Client: The target is a YbjN domain-containing protein from Mycobacteriaceae: MATLADRLAAVLAEVLAVDSEPDGALTVRHDGTLASLRVVPIADDLELVSLTQILGWDLPLTMTLRQRAAEQADLSQLGTVTLVEKDAESADAMLRYNFPGTGLTDDALRTLVLLVLAKGVDIRGVLTG

The starting design is an 84-residue minibinder: MVEELIEKLEKEIVSEFYRRYRKYNDKTSRKLIRVYHWFDVMIIEIKVIMFKSGEKGESEEEEEKKVEEYIEEQKKKIKEIINQ

Structure prediction before any mutation:
């Protein structure tokens, strides 16, 4: 009986370079972005797949960046865009998405993660372009 | 208000990390994304703790204690990630 975490790692390793971290996270790389995935138990029969994707490190914290990030957050159907301000001039940007993984097939897991990662790459282009 | 509390903690820790590691290589990038992700999971887990406490009819004091203990446990784990 493979756990959801084991299934997720195996499914993603078919299409991405996957690193298993000591704390249980999976780290993946996709088209210049870095993402972290975790399985979060909510209830006996409900586990979330939690995904955080870095869209950019050390971005200049300008009104243009704030506006673009807010617009992308409003438009996104698969995740939310956030900025973490590190000081007055610099922020890291990320896409965050959580979805129920219990009961999903391997194909569904792979497809959904890849769709989210691809959207993140598109958003990175908007934020950094 | 859980999100605001966790966001403040996140900014403090990430700012400290940024001051320590001015540039991120592959190793520090993998640490920092996991730190960011841990804070995201913390918000979810705290909401689950609060939901289950409400279902059990626990007092506000009992709920607050569980949340505080959870946060302190996670702060230790975050420091372990940073110090790996």
């Amino acid at each position: 009986m493979a756990t959801l975490a084991d299934r997720l790692a195996a499914v993603l390793a078919e299409v991405l370079a996957v690193d298993s971290e000591p704390d249980g996270a999976l780290t993946v790389r996709h088209d210049g972005t870095l993402a972290s995935l975790r399985v979060v138990p909510i209830a006996d029969d409900l586990e979330l797949v939690s995904l955080t994707q870095i869209l950019g490190w050390d971005l200049p914290l300008t009104m243009t960046l704030r506006q673009r990030a807010a617009e992308q957050a409003d438009l996104s159907q698969l995740g939310t865009v956030t900025l973490v301000e590190k000081d007055a001039e610099s922020a890291d940007a990320m896409l965050r998405y959580n979805f129920p993984g219990t009961g999903l097939t391997d194909d569904a897991l792979r497809t959904l993660v890849l769709l989210v990662l691809a959207k993140g790459v598109d958003i990175r282009g908007v934020l950094t372009g | 208000m859980v999100e605001e509390l966790i966001e403040k903690l996140e900014k403090e820790i990430v700012s400290e990390f940024y001051r320590r590691y001015r540039k991120y290589n592959d190793k520090t990038s993998r640490k920092l994304i996991r730190v960011y992700h841990w804070f995201d999971v913390m918000i979810i887990e705290i909401k689950v703790i609060m939901f289950k406490s409400g279902e059990k009819g626990e007092s506000e004091e009992e709920e607050e204690k569980k949340v505080e203990e959870y946060i302190e446990e996670q702060k230790k784990k975050i420091k372990e990630i940073i110090n790996q």

How does it sit?

Consultant: Its second helix lies across the target's strands. In the middle, binder I33, Y36, H37 and D40 meet a mixed surface, including the target's polar S50, T52, D92 and R96 and nonpolar I54 and M94. Binder R30 and R34 pair with an acidic patch, target D19, E21 and D23, while the first helix and following loop reach target K86. These structures, and every effect on binding, come from computation rather than experiment.

Client: Binder E10, in the first helix, grazes target V84. Does E10->D weaken binding?

Consultant: Yes, predicted binding is weaker. Aspartate has no steady contact, and binder V14 leaves target K86. Its shorter reach or poorer fit to a helix may be responsible.

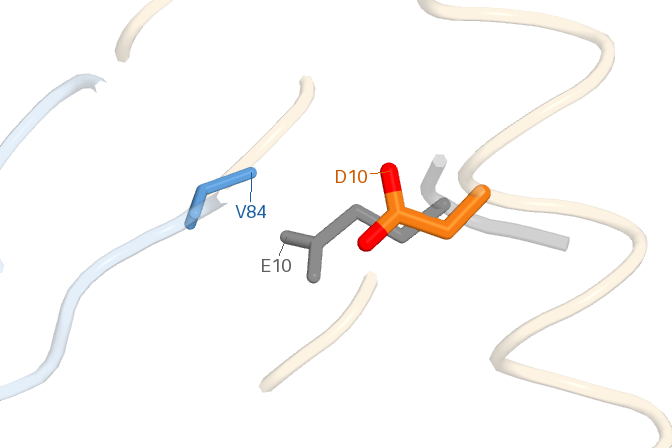
E10->D near target V84, with the old side chain gray, the new one orange and target residues blue. These views use one predicted model apiece and draw its polar contacts as dashes; a bond that most other predictions lack is treated as absent in the text.

Client: In the second helix, binder D26 forms a salt bridge with target R29, and L32 rests on target W57. Does D26->Y + L32->Y improve binding?

Consultant: No, it makes modelled binding worse. Y26 hydrogen-bonds to target D19 and Y32 to target D92. These bonds may not repay the lost salt bridge, though neither mutation is tested alone.

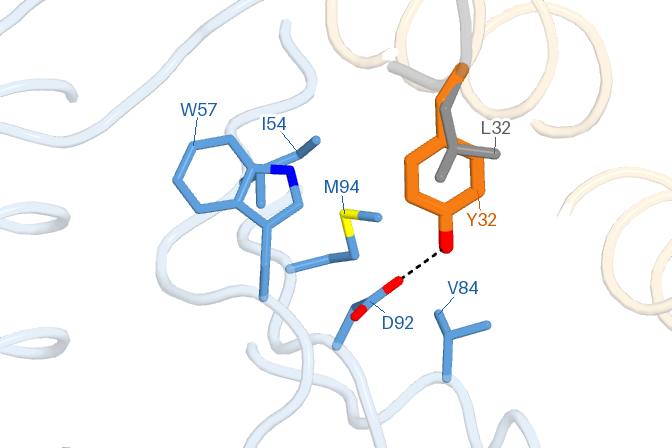
L32->Y among target I54, W57, D92 and M94.

Client: Binder I33 nestles against target L34, A35, S36 and I54, and E45 against target V40. Would I33->F + E45->M leave binding unaffected?

Consultant: No, predicted binding drops sharply. M45 keeps its contact, while F33 extends to target W57 and M94, and binder Y36 loses target I54. Crowding by the larger ring is a plausible cause.

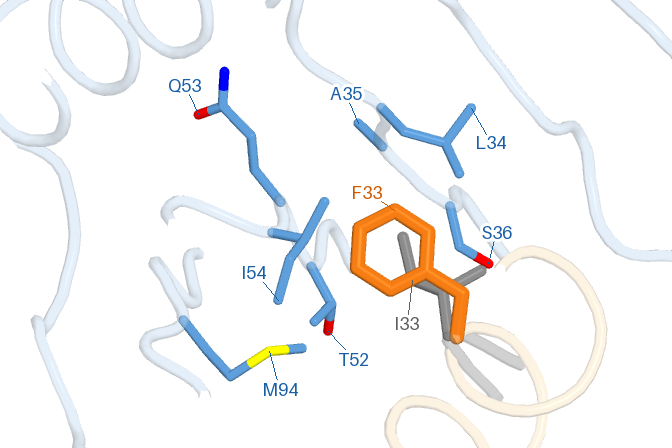
I33->F beside target L34, A35, I54 and M94.

Client: Binder D40 hydrogen-bonds to target T52 and pairs with target R96. With the earlier first-helix mutation added, does E10->D + D40->L weaken binding?

Consultant: Yes, greatly, in the prediction. L40 still touches target R96 but forms neither polar bond. The drop exceeds that of E10->D alone, suggesting that leucine suits this polar spot poorly.

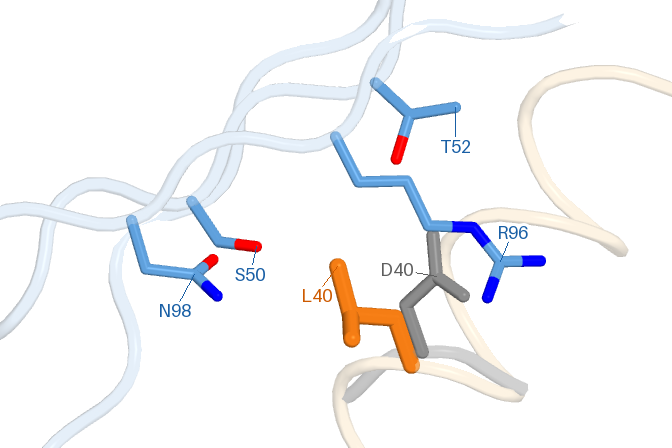
D40->L near target T52, R96 and N98.

Client: Binder Y36 contacts target I54, W57, V84 and M94 and hydrogen-bonds to target D92. Does Y36->H improve binding?

Consultant: No, it's computed to be roughly neutral. Histidine gives up target I54 and W57 but keeps V84, M94 and the D92 bond, which may be enough. The starting design remains the running best.

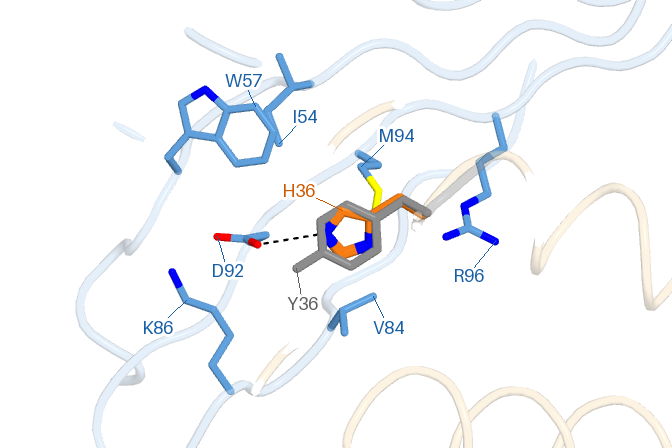
Y36->H among target V84, D92 and M94.

Client: Binder Y24, in the loop, lies against target W57 and hydrogen-bonds to target K86. Is it true that Y24->R would leave binding unaffected?

Consultant: No, binding is expected to rise. Arginine keeps target W57 and adds a salt bridge to D58, which probably outweighs its nearness to the positive K86. This design becomes the running best, so R24 carries forward.

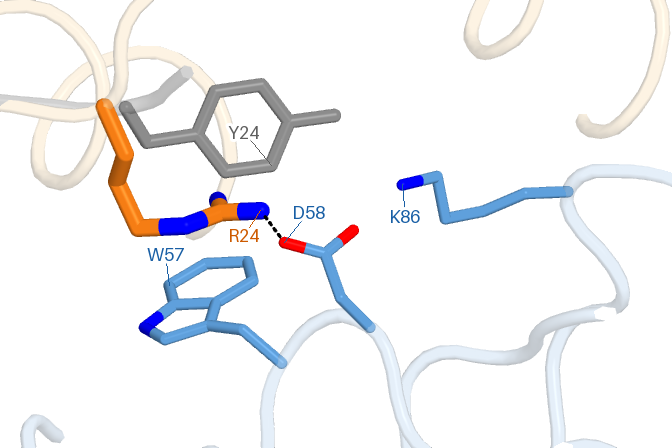
Y24->R with target W57, D58 and K86.

Client: Binder K11 brushes target E85, and R30 pairs with target D19 and E21. Does K11->Y + R30->L make a weaker binder?

Consultant: Yes, a weaker one is predicted. Y11 makes little contact, L30 moves onto target L34, and binder D26 loses its salt bridge too. Removing a positive charge from the acidic patch is the likely cost.

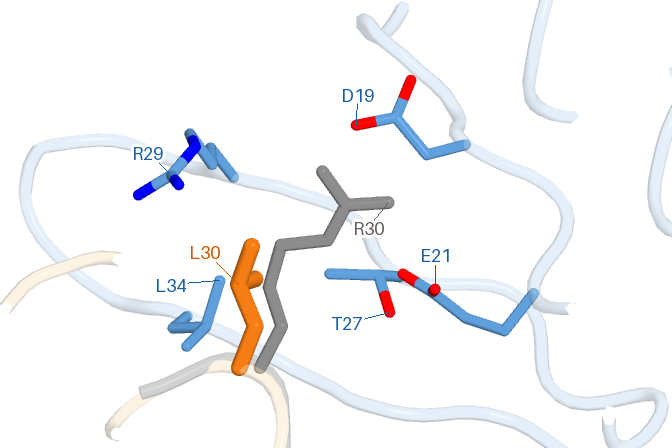
R30->L near target D19, E21 and L34.

Client: Binder Y18 and Y36 both hydrogen-bond to target D92. Does Y18->F + Y36->A improve binding?

Consultant: No, it makes computed binding far worse. Both replacements touch only target M94. Losing both bonds to D92, along with the ring at binder position 36, probably explains it, but their shares can't be separated.

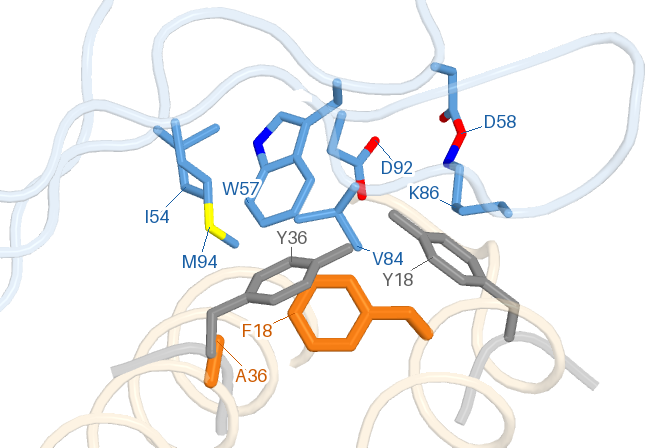
Y18->F + Y36->A around target V84, K86, D92 and M94.

Client: Binder H37 hydrogen-bonds to the side chains and backbone of target S36 and S50. Would H37->F leave binding unaffected?

Consultant: No, modelled binding falls steeply. Phenylalanine occupies much the same place without any of those bonds, probably covering polar groups while offering them no partner.

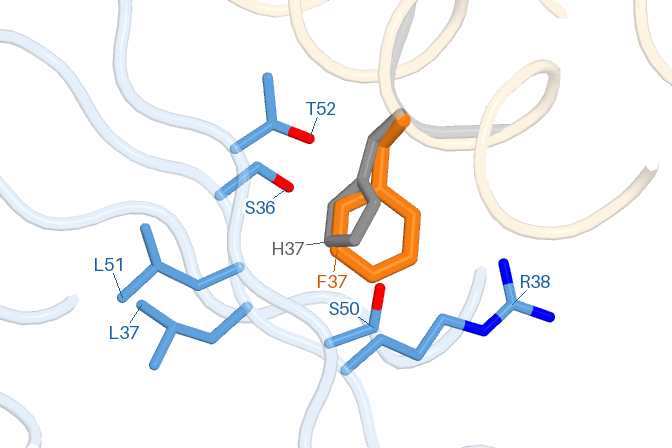
H37->F against target S36, R38, S50 and T52.

Client: Farther along the second helix, binder I44 touches target N98, and E45 touches target V40. Does I44->A + E45->V weaken binding?

Consultant: No, predicted binding is about unchanged. Both smaller side chains only skim their partners, which suggests that the original contacts contribute little.

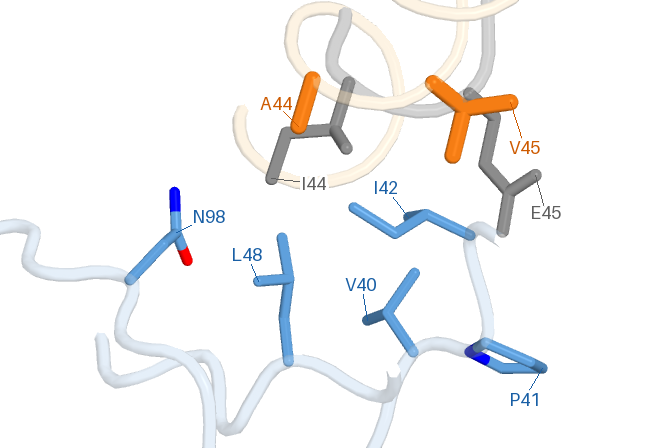
I44->A + E45->V near target V40 and N98.

Client: Binder E45 is still on target V40, and K52 just reaches target I42. Does E45->W + K52->R improve binding?

Consultant: No, it's roughly neutral in the model. W45 spreads over target V40, P41 and I42, and R52 bonds to the target's I42 backbone. Extra contact at this edge apparently earns little.

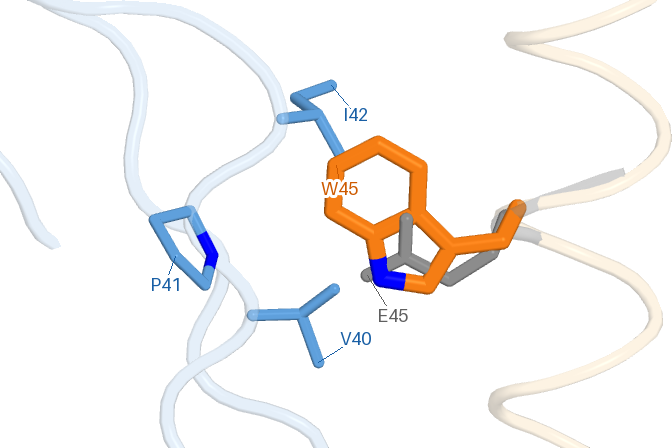
E45->W beside target V40, P41 and I42.

Client: Returning to binder I44 and E45, on target N98 and V40, would I44->V + E45->K leave binding unaffected?

Consultant: Yes, essentially no effect is predicted. V44 makes only faint contacts, and K45 bonds to the backbone of target P41. Even a reversed charge seems tolerated here.

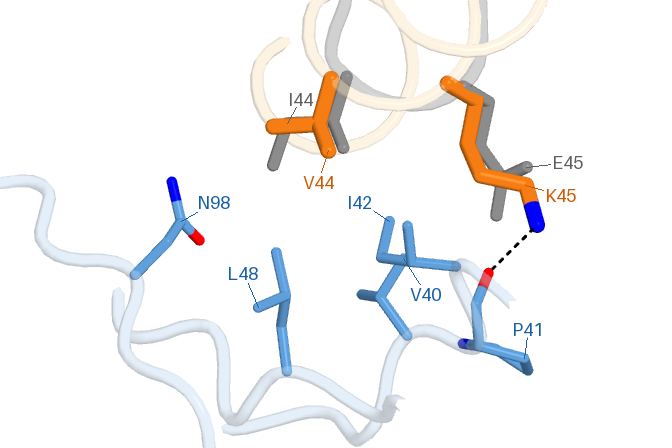
I44->V + E45->K near target V40, P41 and N98.

Client: Back at binder H37, bonded to target S36 and S50, does H37->D weaken binding?

Consultant: No, computed binding holds about level. Aspartate touches less of the target but hydrogen-bonds to its S50 and T52. Set against phenylalanine, this suggests that polar bonding matters more than having a ring.

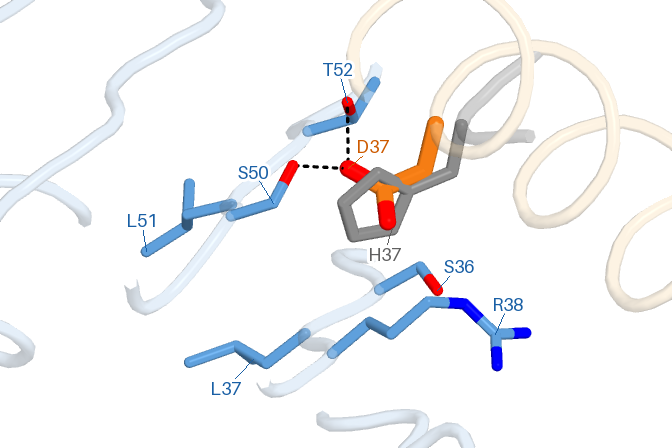
H37->D with target S36, S50 and T52.

Client: Binder E10 grazes target V84, while Y18 touches target K86 and bonds to target D92. Does E10->R + Y18->I improve binding?

Consultant: No, the prediction is roughly neutral. R10 settles on target V84, and I18 keeps target K86 but loses D92. That bond may be dispensable while binder Y36 supplies its own, or R10 may compensate.

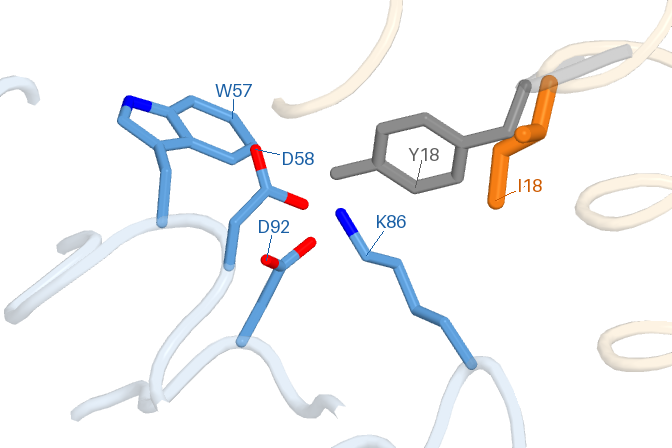
Y18->I near target K86 and D92.

Client: Binder H37 bonds to target S36 and S50, and the binder's last residue, Q84, brushes target P22. Would H37->N + Q84->E leave binding unaffected?

Consultant: No, predicted binding rises. N37 hydrogen-bonds to target S50 and T52, and E84 rests on target P22 despite the nearby negative D23. Binder V41 and I44 gain contacts with target R38 and L48. A compact, neutral amide may seat the helix better, though either mutation could be responsible. Both join R24 in the running best.

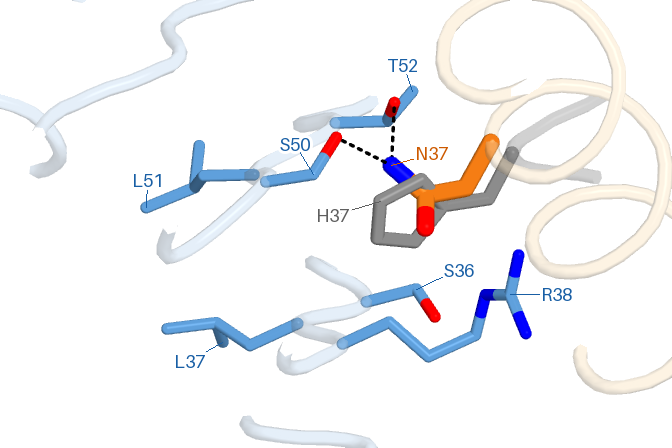
H37->N among target S36, S50 and T52.

Client: Binder R34 forms salt bridges with target E21 and D23. Does R34->Q weaken binding?

Consultant: Yes, it's weaker in the model. Glutamine still touches target E21 but loses both bridges, so the positive charge probably matters.

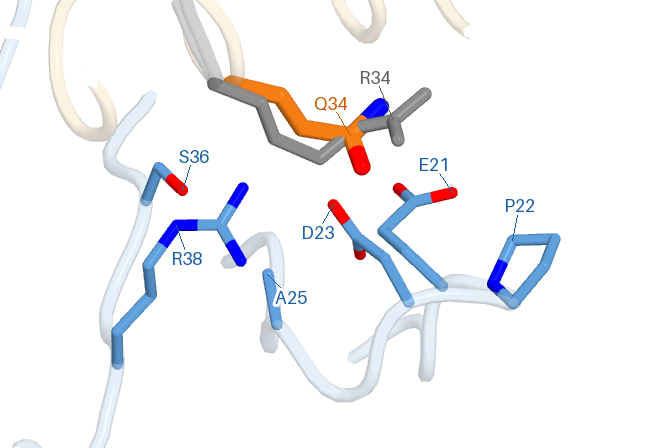
R34->Q beside target E21, D23 and A25.

Client: Binder D40 now touches target R96 and bonds to target N98, while V41 lies on target R38 and V40. Does D40->Y + V41->Y improve binding?

Consultant: No, expected binding is worse. The tyrosines keep those neighbours and Y40 adds target Y97, but the N98 hydrogen bond disappears. That loss, or the bulk of two rings, may be the cost.

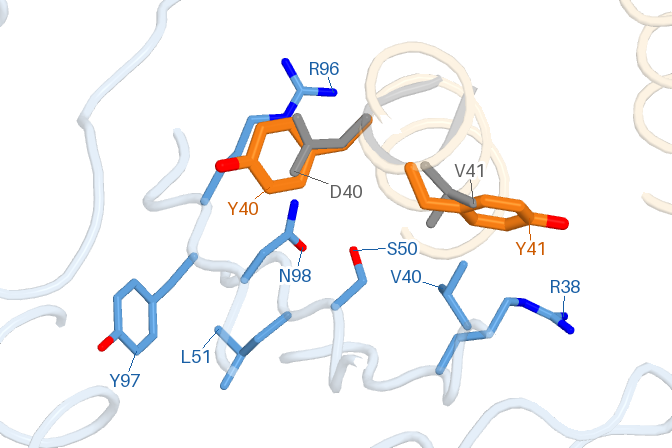
D40->Y + V41->Y against target R38, V40, R96 and N98.

Client: At that same spot beside target R96 and N98, would D40->T leave binding unaffected?

Consultant: Yes, modelled binding is essentially unaffected. Threonine hydrogen-bonds to target R96, so a small polar residue seems sufficient even without a charge. The running best keeps D40.

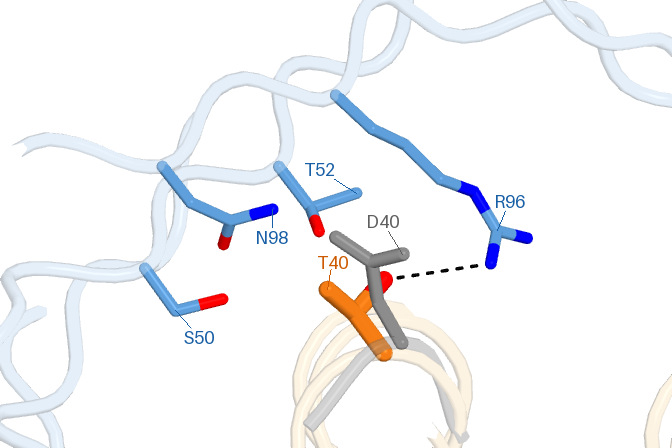
D40->T near target T52, R96 and N98.

Client: Binder R34 pairs with target E21 and D23, and N37 bonds to target S50 and T52. Does R34->N + N37->Q weaken binding?

Consultant: Yes, predicted binding is weaker. Q37 retains its bonds and adds others to the target backbone, while N34 hydrogen-bonds to target D23 and R38. As with R34->Q, the lost salt bridges are the likely cause, although Q37 isn't tested alone.

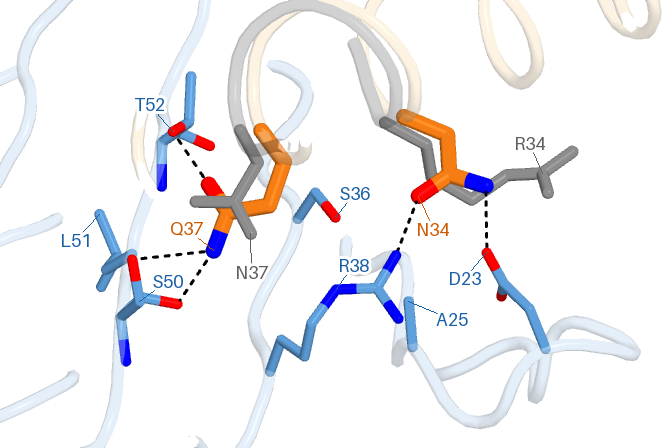
R34->N + N37->Q with target D23, R38, S50 and T52.

Client: Which design is best overall?

Consultant: The one carrying Y24->R + H37->N + Q84->E, which has a confidently modelled interface and is predicted to bind better than the start: MVEELIEKLEKEIVSEFYRRYRKRNDKTSRKLIRVYNWFDVMIIEIKVIMFKSGEKGESEEEEEKKVEEYIEEQKKKIKEIINE

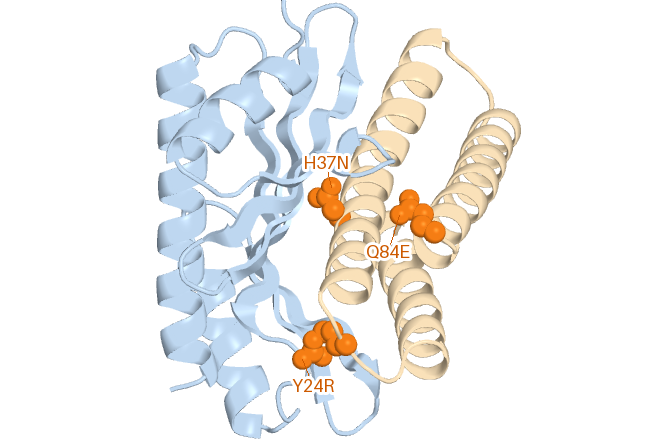
The final complex, with the target pale blue, the binder pale orange and the side chains changed from the start as orange spheres.

Client: So what does this target want from a binder?

Consultant: The predictions favor a helix across the strands with a polar centre. Binder position 37 should hydrogen-bond around target S50 and T52: asparagine appears in the best design, and histidine and aspartate perform about alike. Position 40 suits a small polar residue, aspartate or threonine, beside target R96.

Around that centre, they favor arginine at binder position 24, by target W57 and D58, and at 34 and probably 30, facing the acidic patch. Position 36 suits a ring that can bond to target D92, either tyrosine or histidine, and 33 seems best left as isoleucine. Positions 44, 45 and 52 accept the substitutions tried without a predicted gain.

The predictions argue against phenylalanine at binder position 37, aspartate at 10 and removing the charge at 34. Paired mutations also warn against leucine at 30 or 40, stripping both partners from target D92, and adding large rings at 26, 32, 33, 40 or 41. Matching each patch's charges and hydrogen bonds appears to count for more than simply touching more of the target.